The target is the Fe-S metabolism associated domain-containing protein of Tropheryma whipplei.

Target sequence: MTSALEKIRDDFIAIPEGERLNLLLYFSDSLPPLPDHASSLVNREVPECQSPLSFLLEVKENRVYIWAYAPKEAPTTRGFASIVVQGIYGETVENALGVPSDFPLTLGLTRLVSPLRLRGMSAFIARVKAML

Starting antibody Fv, numbered sequentially along each chain: VH: EVQLVESGGGLVQPGGSLRLSCAASEFTFSLALYSWVRQAPGKGLEWVSVIDRMGYPKYADSVKGRFTISRDSSKNTLYLQMNSLRAEDTAVYYCARQELPSGMDYWGQGTLVTVSS VL: DIQMTQPPSPLFASVGDRVTITCRASQSVLKFLAWYQQKPGKAPKLLIYKASSLQSGVPSRFSGSGSETEFTLTISSLQPDDFATYYCQQYRGRRFTFGQGTKVEIK

All structures and changes in binding described here are predictions, not measurements.

Problem: Heavy-chain Ser30 grazes target Ala4, and heavy-chain Leu31 rests against target Ile8. What happens with arginine in place of Ser30 and tyrosine in place of Leu31?

Solution: The mutant badly underperforms the starting design in silico. No reliable bound structure emerges, so contacts cannot explain the loss, and neither mutation can be blamed alone.

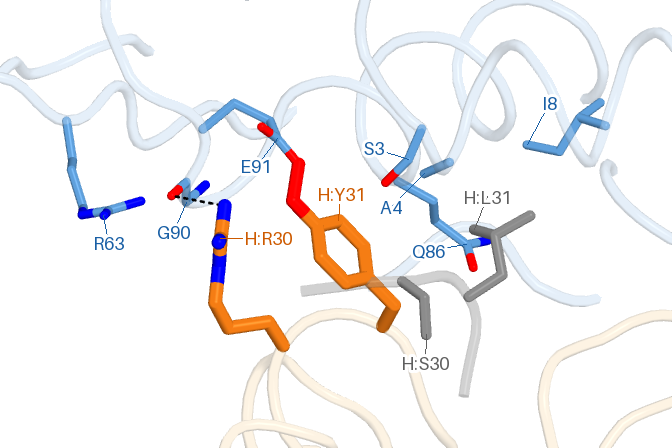
Heavy-chain Arg30 and Tyr31 near target Ala4 and Ile8, with old side chains gray, new ones orange and target residues blue. These views use one predicted model apiece and draw its polar contacts as dashes; a bond that most other predictions lack is treated as absent in the text.

Problem: Heavy-chain Met54, in CDR-H2, nestles among target Pro32, Val85 and Tyr89. How does glutamine in place of Met54 fare?

Solution: It is predicted to weaken binding greatly, and the antibody can no longer be placed with confidence. Glutamine is similar in length, but its polar amide probably suits this hydrophobic patch poorly.

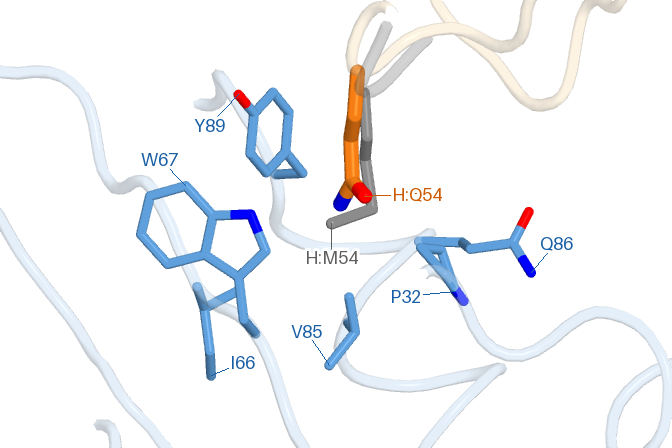
Glutamine in place of heavy-chain Met54, near target Pro32, Val85 and Tyr89.

Problem: Heavy-chain Leu100, in CDR-H3, lies against target Tyr26. What follows from tryptophan in place of Leu100?

Solution: This mutant underperforms in silico. Tryptophan touches target Asp11, Leu23, Tyr26 and Phe27 and hydrogen-bonds to Tyr26, while other binder residues gain contact with target Ala4 and Asn22. The cost of accommodating a rigid ring may outweigh these added contacts.

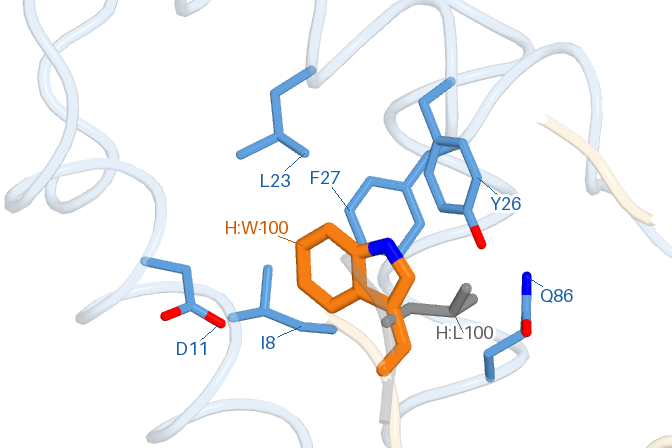
Tryptophan in place of heavy-chain Leu100, near target Asp11, Leu23, Tyr26 and Phe27.

Problem: Light-chain Arg92, in CDR-L3, forms a salt bridge with target Asp29. What does glutamine in place of Arg92 do?

Solution: Predicted binding weakens sharply. There is no trustworthy complex to inspect, but a neutral amide cannot preserve the charge pair, which is the likely cause.

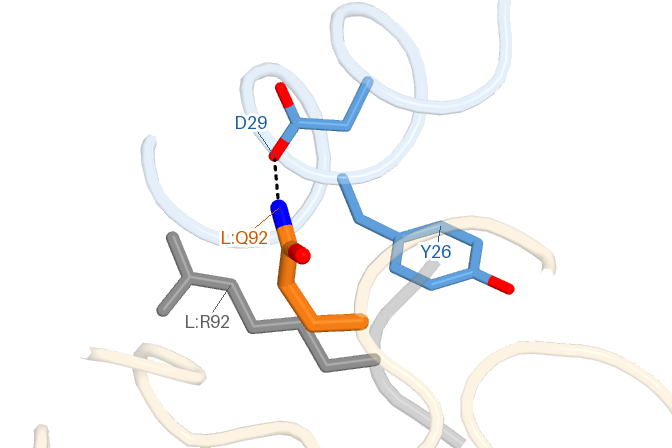
Glutamine in place of light-chain Arg92, near target Tyr26 and Asp29.

Problem: The running best is still the starting design, with heavy-chain Leu100 against target Tyr26. What about valine in place of Leu100?

Solution: The mutant outperforms it in silico and becomes the running best. Valine keeps the Tyr26 contact, and its backbone hydrogen-bonds to target Lys7. A compact aliphatic side chain may let the loop settle more comfortably against the target's helices.

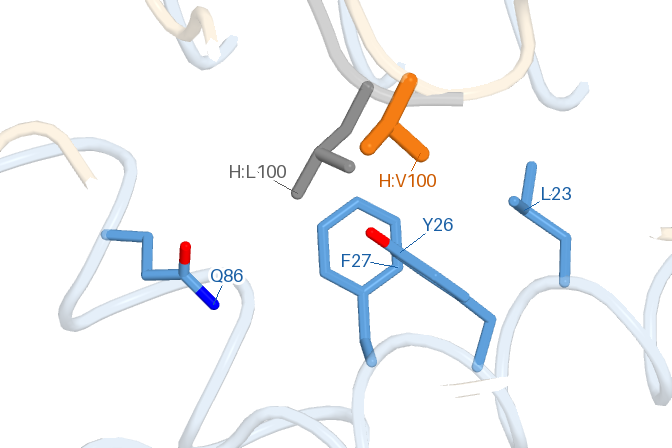
Valine in place of heavy-chain Leu100, near target Leu23, Tyr26 and Phe27.

Problem: Heavy-chain Phe29 has no consistent target contact, while light-chain Phe32, in CDR-L1, covers target Asn22, Leu23 and Tyr26. What comes of tyrosine in place of Phe29 together with tryptophan in place of Phe32?

Solution: The pair is predicted to strengthen binding, and both mutations are kept. Tyr29 brushes target Ser3 and Ala4, and Trp32 meets the same residues as its predecessor. The broader ring may cover that helix more fully, but the two contributions cannot be separated.

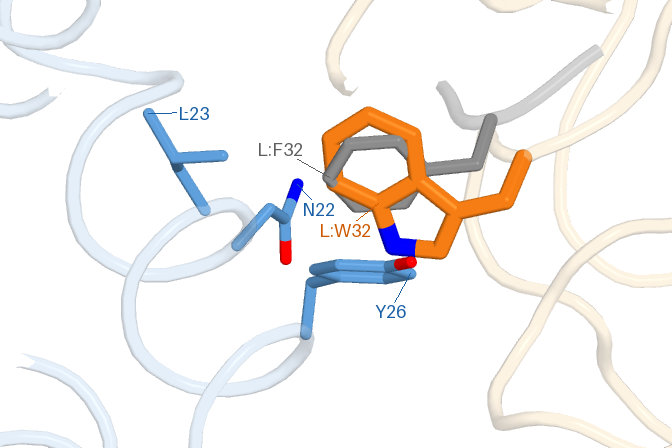
Tryptophan in place of light-chain Phe32, near target Asn22, Leu23 and Tyr26.

Problem: Light-chain Lys31, also in CDR-L1, makes a salt bridge with target Glu19. How does isoleucine in place of Lys31 compare?

Solution: In silico it outperforms the running best and is carried forward. Isoleucine gives up the bridge and leans on target Asn22. Salt bridges must repay the cost of shedding water, so this one may have been worth less than close packing.

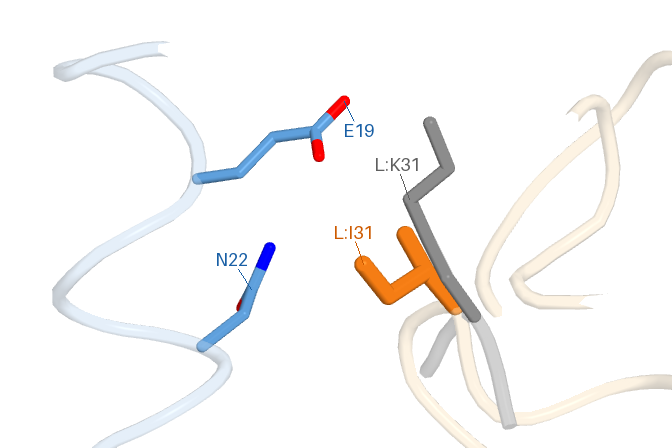
Isoleucine in place of light-chain Lys31, near target Glu19 and Asn22.

Problem: Heavy-chain Tyr56, in CDR-H2, sits against Pro33 in a target loop. What is the effect of aspartate in place of Tyr56?

Solution: Predicted binding is essentially unchanged, and tyrosine stays. Aspartate contacts target Pro32 and Pro33, suggesting that this spot does not require an aromatic ring.

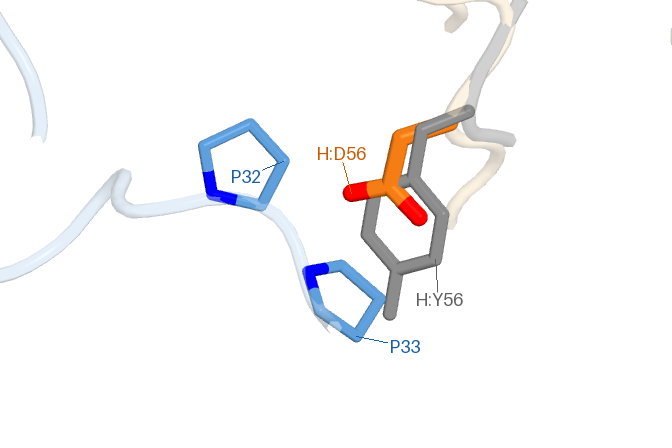
Aspartate in place of heavy-chain Tyr56, near target Pro32 and Pro33.

Problem: Neighboring heavy-chain Gly55 makes no lasting contact with the target. What happens with aspartate in place of Gly55?

Solution: The mutation is predicted to strengthen binding and joins the running best. Aspartate finds no stable partner on the target either, so contacts do not explain the gain. An effect on loop shape or overall charge is possible.

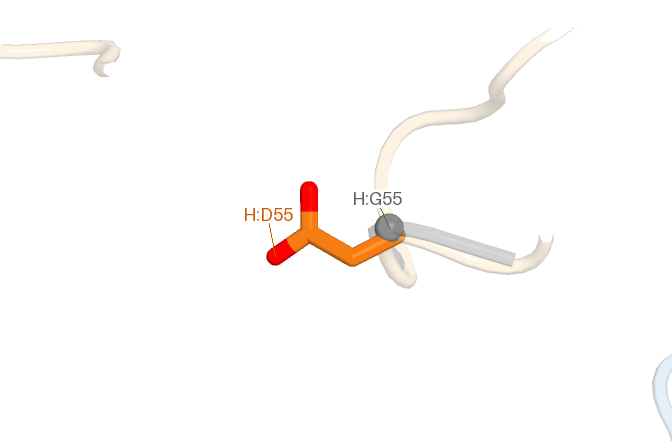
Aspartate in place of heavy-chain Gly55, with no target residue close enough to show.

Problem: Heavy-chain Arg53, in CDR-H2, lies along target Gln86, hydrogen-bonds to the backbones of target Gln86 and Tyr89, and forms a salt bridge with target Glu91. How does isoleucine in place of Arg53 fare?

Solution: It underperforms in silico and is dropped. Isoleucine only skims Tyr89, and heavy-chain Tyr56 loses touch with target Pro32. Losing arginine's reach, charge and hydrogen-bond donors probably accounts for the decline.

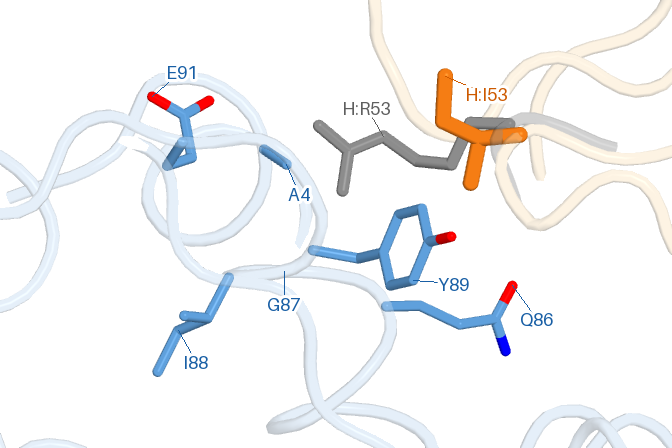
Isoleucine in place of heavy-chain Arg53, near target Gln86, Tyr89 and Glu91.

Problem: Light-chain Tyr91, in CDR-L3, has only glancing contact with target Tyr26. What does phenylalanine in place of Tyr91 do?

Solution: It is predicted to weaken binding, so tyrosine remains. The faint contact persists, leaving the result unexplained by the interface. The missing hydroxyl might matter within the antibody itself.

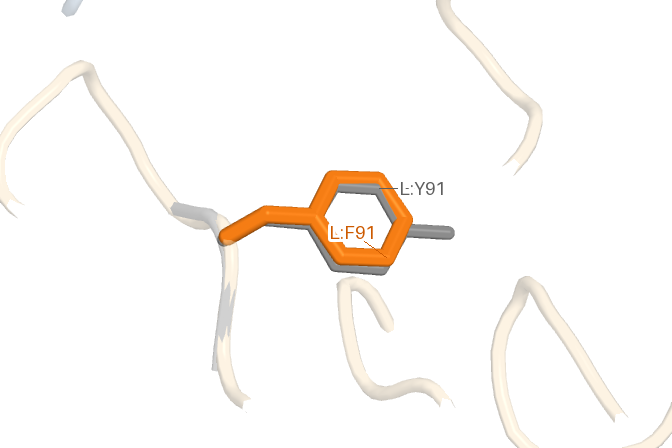
Phenylalanine in place of light-chain Tyr91, with no target residue near enough to draw.

Problem: Light-chain Arg92 still pairs with target Asp29. What about histidine in place of Arg92?

Solution: The mutant underperforms the running best by a wide margin in silico. A hydrogen bond to Asp29 replaces the salt bridge. Histidine is shorter and mostly neutral, so this result and the glutamine mutant both suggest a need for a long, positive side chain.

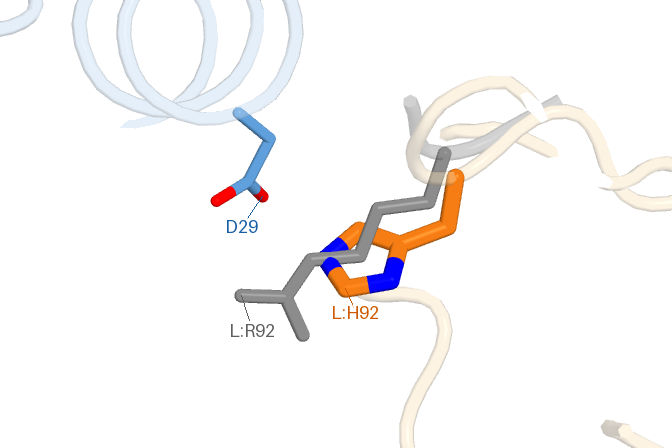
Histidine in place of light-chain Arg92, near target Asp29.

Problem: Heavy-chain Val100 rests on target Tyr26. What follows from phenylalanine in place of Val100?

Solution: Binding is predicted to weaken greatly, and valine stays. Phenylalanine touches target Leu23 and Tyr26 and makes a backbone hydrogen bond to target Lys7. However, heavy-chain Leu31 and Pro101 lose contact with target Gln86 and Asp11, respectively, and a salt bridge between light-chain Lys50 and target Glu19 disappears. As with tryptophan, a ring seems ill suited here, perhaps because it shifts how the antibody sits.

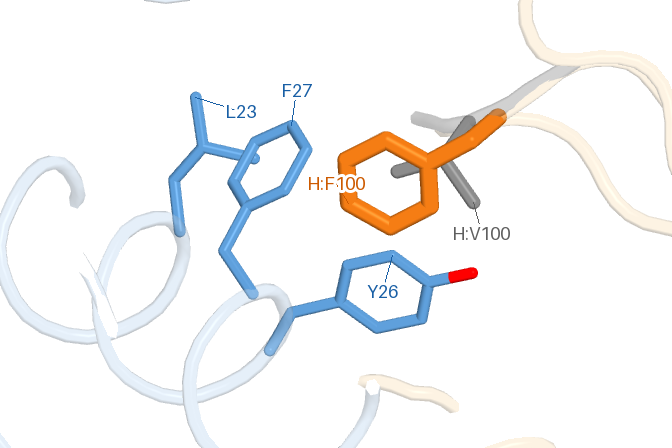
Phenylalanine in place of heavy-chain Val100, near target Leu23, Tyr26 and Phe27.

Problem: Heavy-chain Arg53 has polar links to target Gln86, Tyr89 and Glu91, while heavy-chain Met54 touches target Pro32, Trp67, Val85, Gln86 and Tyr89. What comes of tryptophan in place of Arg53 with phenylalanine in place of Met54?

Solution: In silico the mutant underperforms severely and is discarded. Phe54 keeps methionine's neighbors, while Trp53 lies against Gln86 and Tyr89 without the polar links. Light-chain Arg94 gains contact with target Ser30, but heavy-chain Tyr56 parts from target Pro32, and light-chain Lys50 from target Glu19. Losing arginine probably contributes, as it did with isoleucine; phenylalanine's share is unknown.

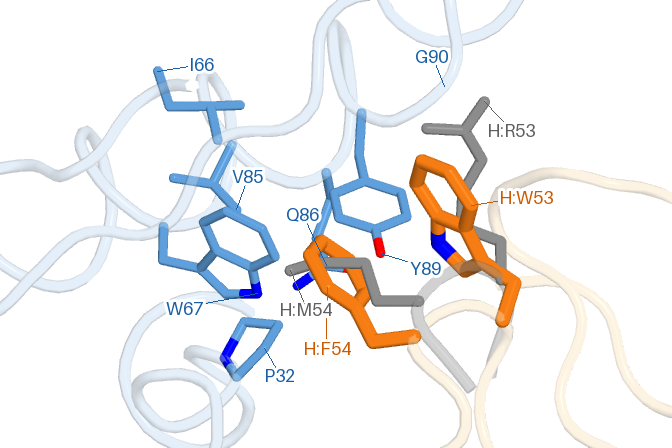
Tryptophan and phenylalanine in place of heavy-chain Arg53 and Met54, near target Pro32, Trp67, Val85, Gln86 and Tyr89.

The overall best design carries heavy-chain Tyr29, Asp55 and Val100 with light-chain Ile31 and Trp32. It far outperforms the starting design in silico, and its interface is predicted with confidence.

Final sequence: VH: EVQLVESGGGLVQPGGSLRLSCAASEFTYSLALYSWVRQAPGKGLEWVSVIDRMDYPKYADSVKGRFTISRDSSKNTLYLQMNSLRAEDTAVYYCARQEVPSGMDYWGQGTLVTVSS VL: DIQMTQPPSPLFASVGDRVTITCRASQSVLIWLAWYQQKPGKAPKLLIYKASSLQSGVPSRFSGSGSETEFTLTISSLQPDDFATYYCQQYRGRRFTFGQGTKVEIK

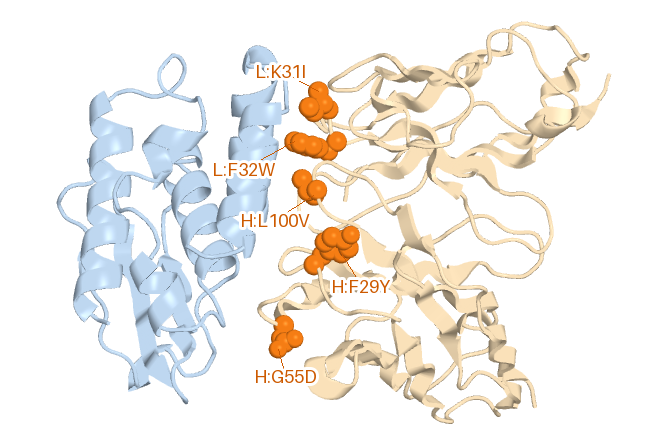
The final complex, with the target pale blue, the binder pale orange and mutated side chains as orange spheres.

For this target, the predictions favor arginine at light-chain 92, facing target Asp29, and at heavy-chain 53, reaching target Glu91 and the nearby backbone. They favor hydrophobic methionine at heavy-chain 54, among target Pro32, Trp67, Val85 and Tyr89, and compact valine at heavy-chain 100, against target Tyr26.

Along the target helix from Glu19 to Tyr26, they prefer isoleucine at light-chain 31 and tryptophan at light-chain 32, although the latter is tested only alongside heavy-chain Tyr29. Heavy-chain Asp55 and light-chain Tyr91 are favored despite little or no direct contact, while heavy-chain 56 accepts tyrosine or aspartate. The predictions argue against neutralizing either key arginine, putting a polar amide at heavy-chain 54, placing an aromatic ring at heavy-chain 100, or combining heavy-chain Arg30 with Tyr31.